# Mutations in a minibinder against a Eubacteriales RNA-binding protein

The target was an RNA-binding protein from Eubacteriales, or possibly one domain of it: MSFQRGCVVRSTAGRDKGRLLAVTAVTSNGVEVCDGKERKLLRPKIKNPKHLEPTSLRVTQEELAFDSRLRRALRRLEDETASL

The starting design was a minibinder of 65 residues: GIDVENPTEEQDAVLFEALGTNPELRRAQDRFFESLSKGGPAEKARLTRHYKEVMLEILEAKAAQ

Here is the predicted structure of the unmutated complex.
Amino acid sequence: MSFQRGCVVRSTAGRDKGRLLAVTAVTSNGVEVCDGKERKLLRPKIKNPKHLEPTSLRVTQEELAFDSRLRRALRRLEDETASL
Amino acid sequence: GIDVENPTEEQDAVLFEALGTNPELRRAQDRFFESLSKGGPAEKARLTRHYKEVMLEILEAKAAQ
Repeated sequence: MSFQRGCVVRSTAGRDKGRLLAVTAVTSNGVEVCDGKERKLLRPKIKNPKHLEPTSLRVTQEELAFDSRLRRALRRLEDETASL
Repeated sequence: GIDVENPTEEQDAVLFEALGTNPELRRAQDRFFESLSKGGPAEKARLTRHYKEVMLEILEAKAAQ
């Protein structure tokens, strides 16, 4: 599965290791990600794709529109993946 | 003042609703997100500033009602 806008990924390195992040763009310099909290949509973080684990999870374009919507979506997805 | 980078929940709701009814906001946001993958630093800075300005105008107009 390749990275594209709207994909949800899990960080495997750095301060955000283990967290779900949404891909906002894929560039020649890396994958831009946000969580609507530490990595806000106005200031995405560029991460090396080697430090990202893809998932089958997605966020909608609506959820990528604003930090509050994205934060809620990722929190819900975190809860769903941790519920066992 | 109004901080568009850290909007309140009420301000977020106003902006979210405006995405459906305000073409200037939709266009500014679309161009900002496109700049993340395509534009250079100067273009990204310009589009970021414009996007913030449009959001601020909407929130100021709402607050005046």

The target site included two loops with hydrophobic side chains, one bearing Leu41 and Leu42, the other Phe66. Near Phe66 lay the helical residues Glu62, Ala65, Ser68, Arg69, Arg71 and Arg72, while strands contributed Ala25, Val26, Thr27 and Glu32. All structures and outcomes here were computed, and none was measured in an experiment.

Each step mutated the parent, meaning the best design so far, and was judged against it. The first parent was the starting design, which had no reliable placement on the target.

Step 1. E5W, in the binder's opening loop, was expected to hurt. A large aromatic ring replaced an acid, but neither version docked convincingly, so no contacts could explain the difference.

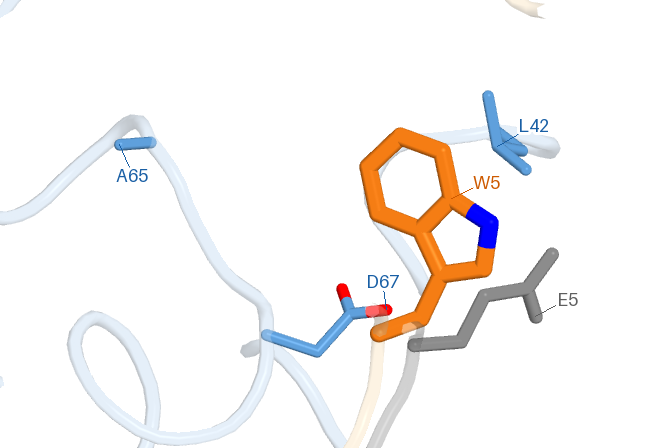
E5W near target Leu42, Ala65 and Asp67, with the old binder laid onto the new pose (old side chain gray, new one orange, target residues blue). Here and below, any dashes link polar atoms that lie close in one sampled model; the text goes by what most predictions agree on, which may be fewer bonds.

Step 2. F16R, in helix 1, was also predicted to hurt. It traded a hydrophobic ring for a flexible, positively charged side chain, and the binder's position remained uncertain.

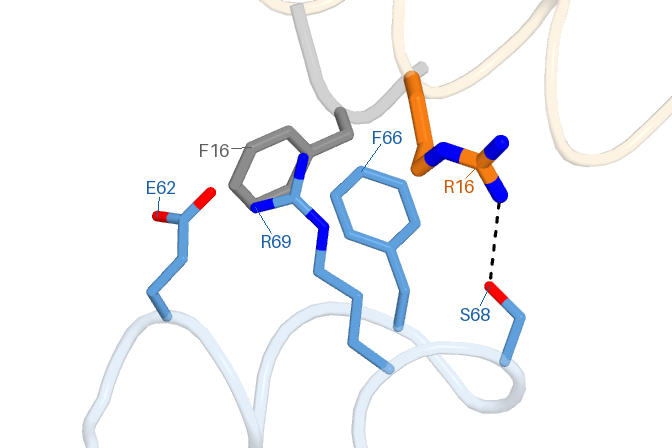
F16R with target Glu62, Phe66, Ser68 and Arg69.

Step 3. For Q29A, in helix 2, the expectation was again that it would hurt. Alanine generally suits a helix, but exchanging the amide for a methyl group brought no defined interface.

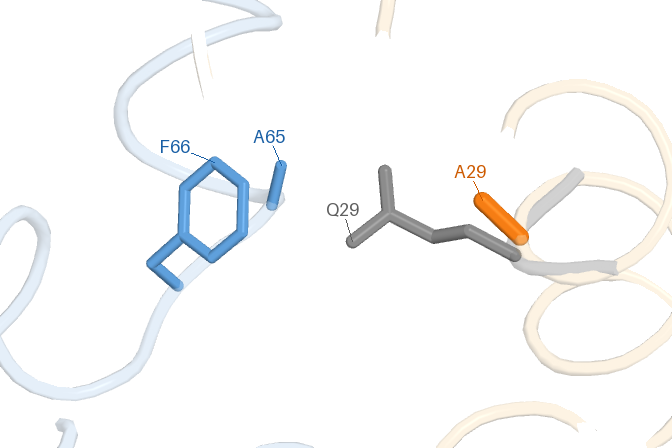
Q29A beside target Ala65 and Phe66.

Step 4. D12L/F32T was expected to hurt. Helix 1 exchanged an acid for a hydrophobic side chain, and helix 2 lost an aromatic ring. With no dependable complex, the cause stayed unknown.

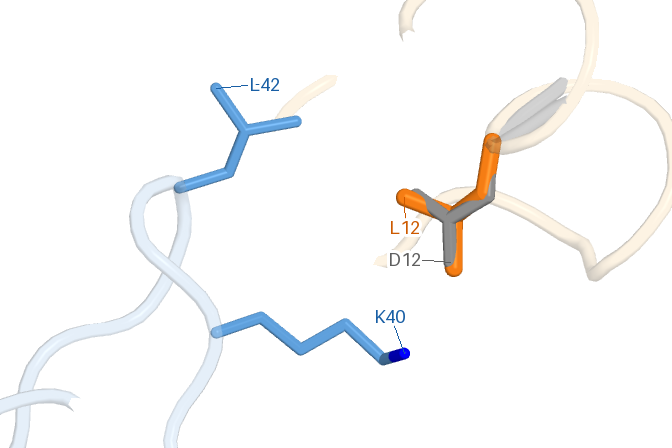
D12L near target Lys40 and Leu42, with the old binder superimposed on the new pose.

Step 5. E5L/F32Y was predicted to hurt as well. Removing a charge from the loop and adding a hydroxyl to the ring in helix 2 left the docking unresolved, and the starting design remained the parent.

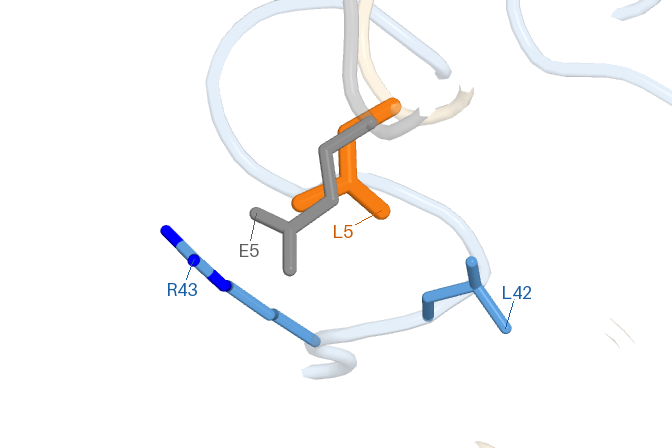
E5L with target Leu42 and Arg43.

Step 6. L36R, in helix 2, was expected to help greatly. The binder now took up a well-defined position, in which Arg36 lay against target Glu32 and formed a salt bridge with it. Leucine had offered this acid no partner, whereas arginine's reach and positive charge probably helped fix the helix beside the target's strands. This variant became the parent.

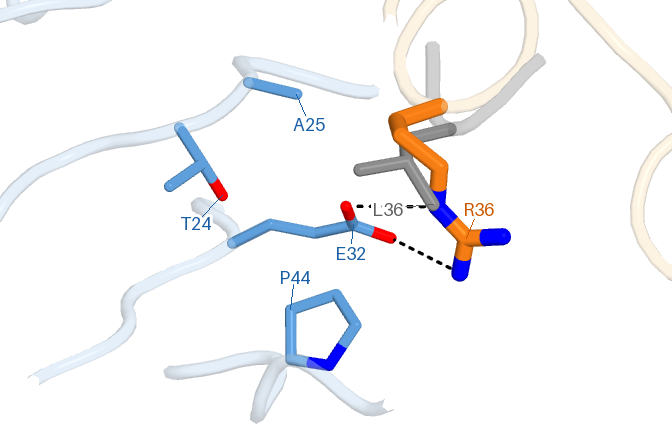
L36R among target Thr24, Ala25, Glu32 and Pro44.

Step 7. F32S was predicted to hurt severely. Binder Phe32, one helical turn from Arg36, had rested on target Leu41 and Leu42, and with serine there the binder could no longer be placed reliably. A small polar side chain presumably could not cover the two leucines, and keeping Arg36 did not make up for it.

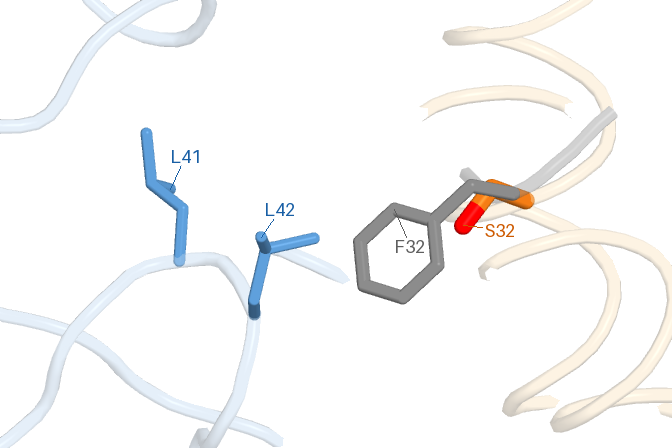
F32S beside target Leu41 and Leu42.

Step 8. E9D/S37E was expected to help, and both mutations were carried forward. In helix 1, Glu9 had formed salt bridges with target Arg71 and Arg72, and the shorter Asp9 kept the one to Arg71. In helix 2, Ser37 had only grazed the target strand, while Glu37 lay against its Ala25 and hydrogen-bonded to the backbone of its Val26. Binder Asn6 also settled against target Lys40, and binder Asp12 against target Phe66. The longer reach of Glu37 was a plausible source of the gain, though neither mutation was tried alone.

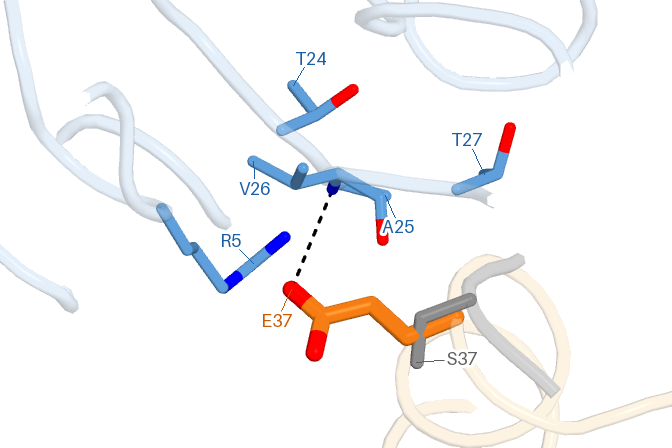
S37E with target Arg5, Ala25, Val26 and Thr27.

Step 9. D12S, in helix 1, was expected to hurt. Asp12 had contacted target Phe66 and Ser68, hydrogen-bonding to both the backbone and the side chain of the latter, which Ser12 scarcely reached. Binder Asp9 lost its salt bridge, binder Phe16 left target Glu62, and binder Asn6 switched from packing against target Lys40 to hydrogen-bonding with it. The carboxylate appeared to steady helix 1 in this parent.

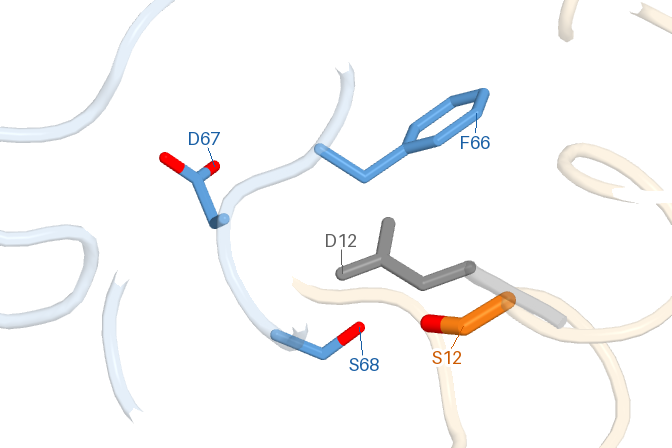
D12S beside target Phe66, Asp67 and Ser68.

Step 10. Together, D12E/Q29A/F33Y/E37S was predicted to hurt badly. Glu12 gained a salt bridge to target Arg69 but lost the bond to the backbone of target Ser68. Ala29 could not replace the hydrogen bond from Gln29 to the backbone of target Ala65. Tyr33 lay against target Arg5, as Phe33 had, and Ser37 kept the bond to target Val26 without covering Ala25. New pairings, including binder Lys44 with target Glu32, apparently did not repay these losses and that of the Asp9 salt bridge.

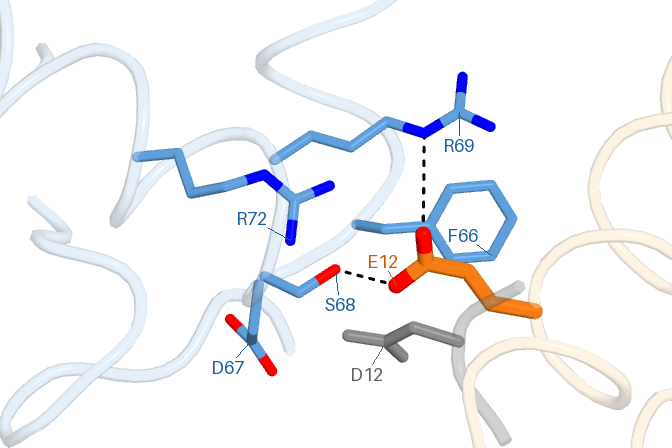
D12E with target Phe66, Ser68, Arg69 and Arg72.

Step 11. N6W/F16N/F32L/K52Y was expected to hurt greatly, and it left no trustworthy complex. In the parent, Asn6 had touched target Lys40, and Phe16 had lain across target Glu62, Phe66 and Arg69. Binder Phe32 and, from helix 3, Lys52 had both met target Leu42. Removing both phenylalanines probably weakened the packing at both hydrophobic loops, although the four mutations could not be separated.

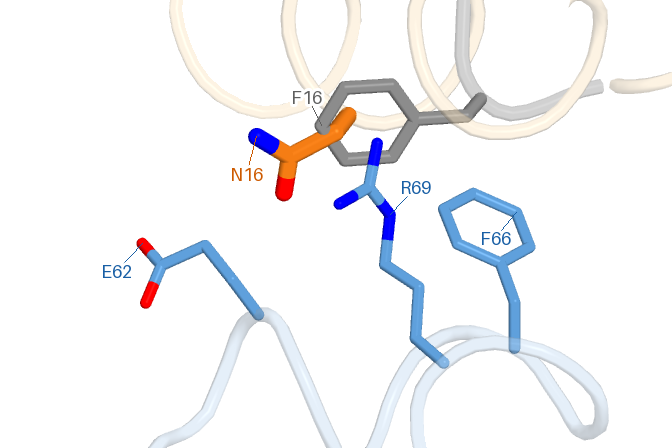
F16N with target Glu62, Phe66 and Arg69.

Step 12. The prediction for D9E/Q29I/E37S/H50E was that it would hurt considerably. Glu9 held no lasting contact, Ile29 lost the bond to the backbone of target Ala65, and Ser37 only brushed target Ala25 and Val26. Position 50, in helix 3, had no steady partner before or after. Binder Asp12 gained salt bridges to target Arg69 and Arg72 while leaving Phe66 and the Ser68 backbone. Again, new charge pairs seemed a poor exchange for packing and backbone hydrogen bonds.

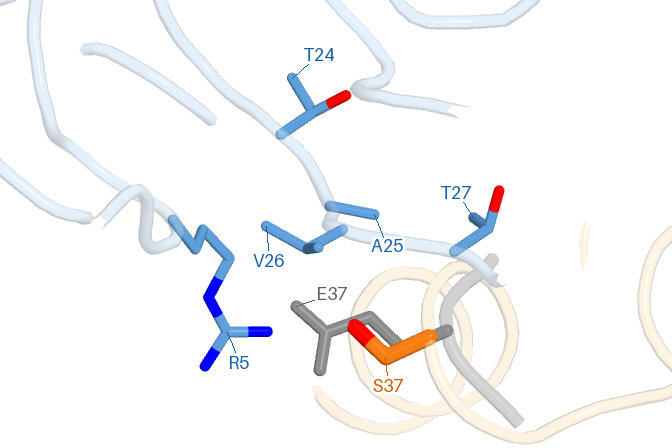
E37S near target Arg5, Ala25, Val26 and Thr27.

Step 13. F16R/R36F/K52D/M55I was expected to hurt severely, and the docking became uncertain. The mutations removed the ring against target Phe66 and the charge paired with target Glu32, and altered two helix 3 residues that had lain on target Leu42. Arg16 may also have been repelled by target Arg69, but no single cause could be assigned.

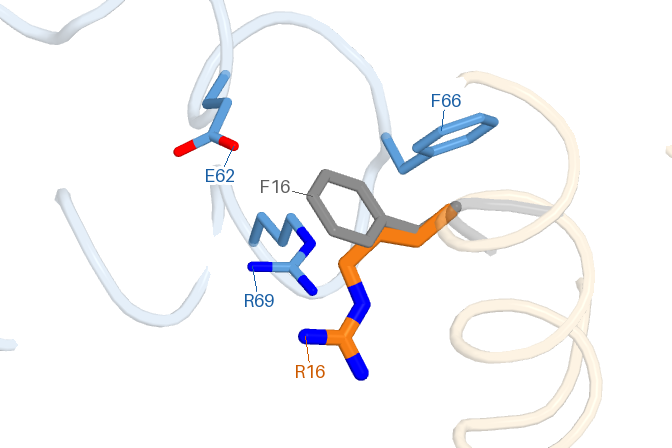
F16R near target Glu62, Phe66 and Arg69, with the variant laid onto the parent's pose.

Step 14. V4E/D9P/D12A/R36L was likewise predicted to hurt greatly, leaving the binder without a defined position. Val4 had only skimmed target Leu42, but Asp9, Asp12 and Arg36 had supplied polar links to target Arg71, Ser68 and Glu32, respectively. Their nonpolar replacements could not make those side-chain bonds. The result agreed with step 6 on the value of Arg36, without isolating it.

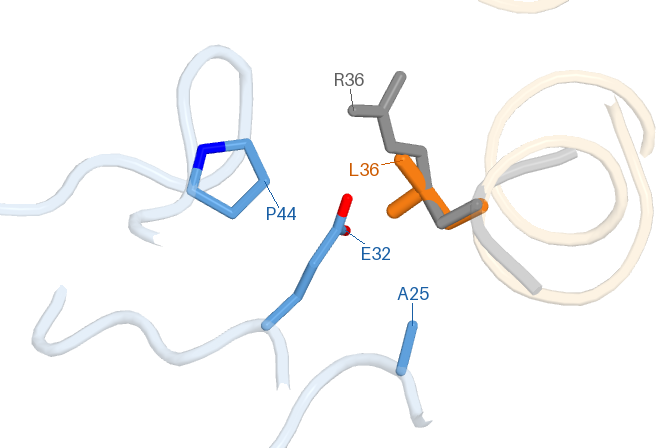
R36L near target Ala25, Glu32 and Pro44, with the variant laid onto the parent's pose.

Step 15. F16E was expected to hurt. Glu16 still touched target Phe66 and Arg69 and added a salt bridge to the arginine, but it lost contact with target Glu62, a like charge. Elsewhere, binder Glu5, Asn6 and Asp9 lost interactions with target Leu42, Lys40 and Arg71, respectively. A broad, uncharged ring seemed to suit this mixed surface better than an acid matched to only one neighbor.

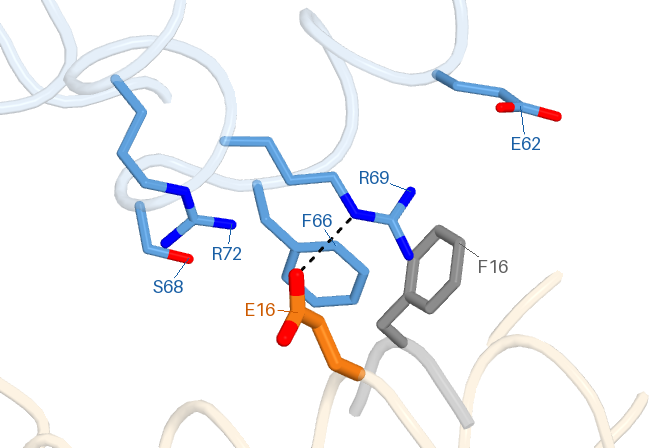
F16E among target Glu62, Phe66, Ser68, Arg69 and Arg72.

Step 16. D12S/E37V was predicted to hurt substantially. Ser12 again gave up the hydrogen bonds to target Ser68. Val37 made only glancing contact with the target strand, and its side chain could not bond to the backbone of target Val26. Since D12S alone had cost less in the same parent, the short, branched valine probably added to the damage.

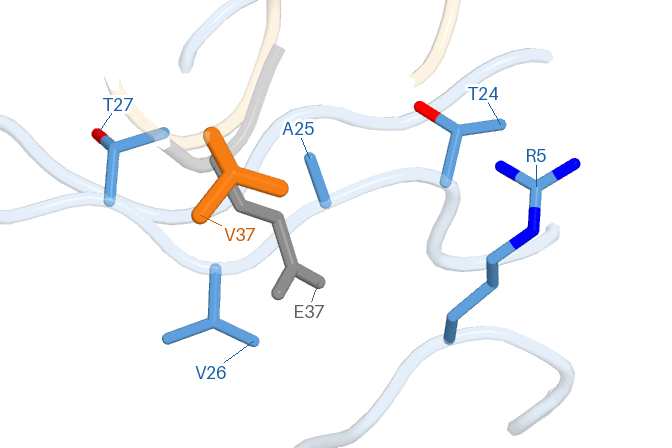
E37V with target Arg5, Ala25, Val26 and Thr27.

Step 17. L15M/F16Y/F33M/E37D was expected to hurt markedly. Met15 hardly reached target Phe66, against which Leu15 had sat, while Tyr16 stayed on target Phe66 and Arg69 and hydrogen-bonded to Glu62. Met33 lay on target Leu64 and Ala65 instead of Arg5, and the shorter Asp37 left the strand for that arginine. Binder Phe32 and Arg36 also lost packing against target Leu41 and Glu32, respectively. These fairly conservative mutations seemed together to have unsettled helix 2.

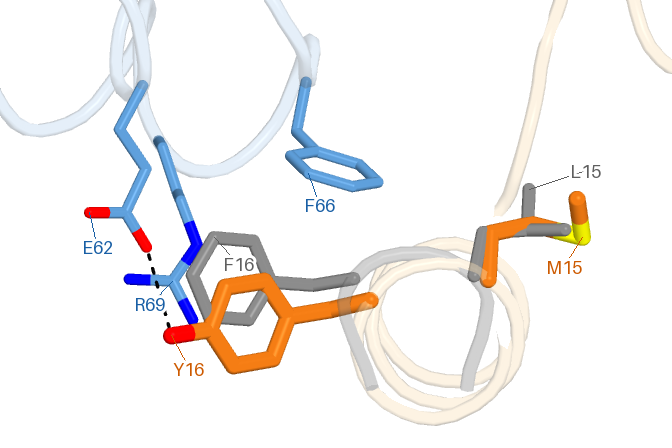
F16Y and L15M with target Glu62, Phe66 and Arg69.

Step 18. P7L/D12S/V14Y/R31A was expected to help, and the variant became the parent. In the binder's loop, Pro7 had barely met target Asp67, whereas Leu7 lay against target Phe66. Binder Phe16 added contact with target Ala65, though Asn6 no longer packed against target Lys40. Ser12 again lacked the bonds to target Ser68, and binder positions 14 and 31 had no stable target contact in either form. Because D12S alone had been unfavorable, the other mutations presumably compensated. Fuller burial of target Phe66 was the most visible explanation, but Leu7 was never tried alone.

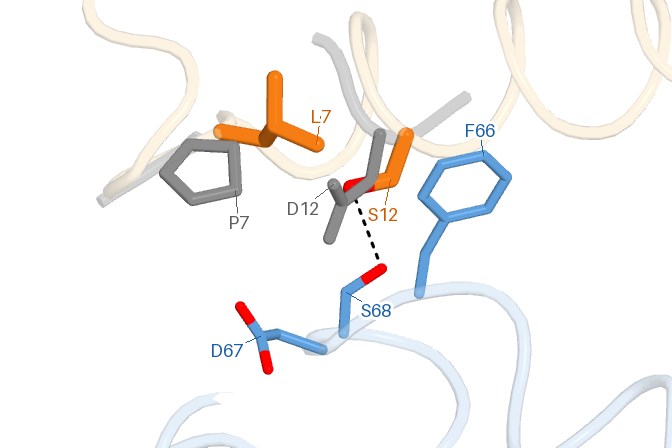
D12S and P7L beside target Phe66, Asp67 and Ser68.

Step 19. L15V/F16L, in helix 1, was predicted to hurt greatly. Both smaller side chains still met target Phe66, but Leu16 lost the ring's contacts with target Glu62, Ala65 and Arg69. The binder's Asp9 bridge to target Arg71 and its Gln29 hydrogen bond also disappeared, although binder Lys44 paired with target Glu32. Hydrophobic character alone was apparently insufficient, with size and shape mattering too.

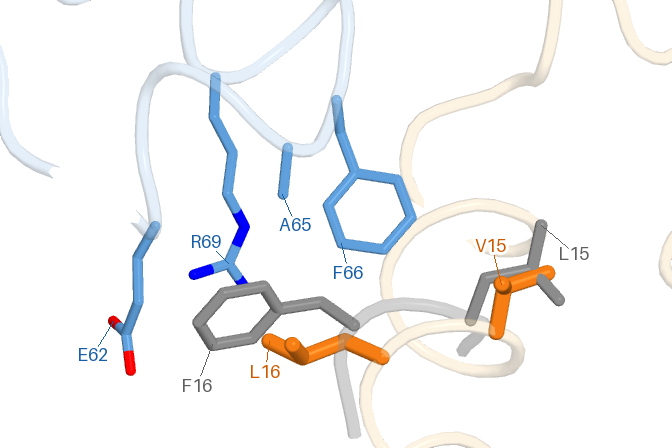
F16L and L15V with target Glu62, Ala65, Phe66 and Arg69.

The best design was that of step 18, which differed from the start by P7L/E9D/D12S/V14Y/R31A/L36R/S37E. It had a confidently modelled interface and was predicted to bind far better than the starting design.

Its sequence was: GIDVENLTDEQSAYLFEALGTNPELRRAQDAFFESREKGGPAEKARLTRHYKEVMLEILEAKAAQ

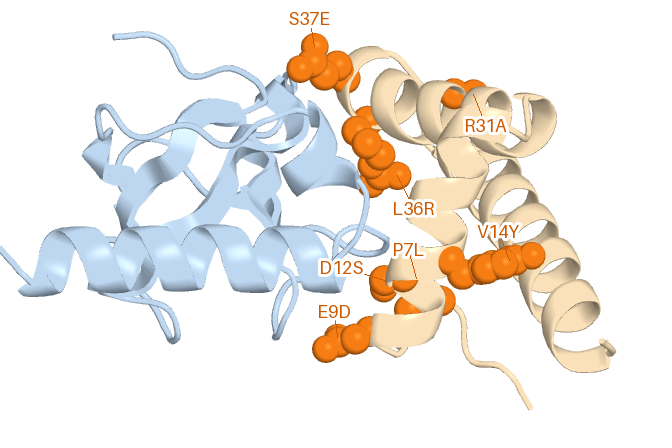
The whole final complex, with the target pale blue, the binder pale orange and the side chains that differ from the start as orange spheres.

Overall, the predictions favored a binder that covered both hydrophobic loops of the target. Binder Leu7, Leu15, Phe16 and Leu19 gathered around target Phe66, with a broad, uncharged ring preferred at position 16. Binder Phe32 spanned target Leu41 and Leu42, and binder Glu5, Tyr51, Lys52 and Met55 added packing on the second leucine.

Around these patches, the predictions favored polar side chains of suitable charge and reach. The clearest case was arginine at binder position 36, opposite target Glu32. Support from combined mutations was less direct for Glu37 at the backbone of target Val26, Gln29 at the backbone of target Ala65, and Asp9, which paired with target Arg71 and Arg72 in the final complex. Aspartate at position 12 was preferred to serine in a direct comparison, although the best design did without it.

The predictions disfavored a small polar residue at position 32, a charged one at 16, and combinations that removed Arg36 or shortened Glu37. They also argued against adding salt bridges at the expense of aromatic packing or hydrogen bonds to the target's backbone.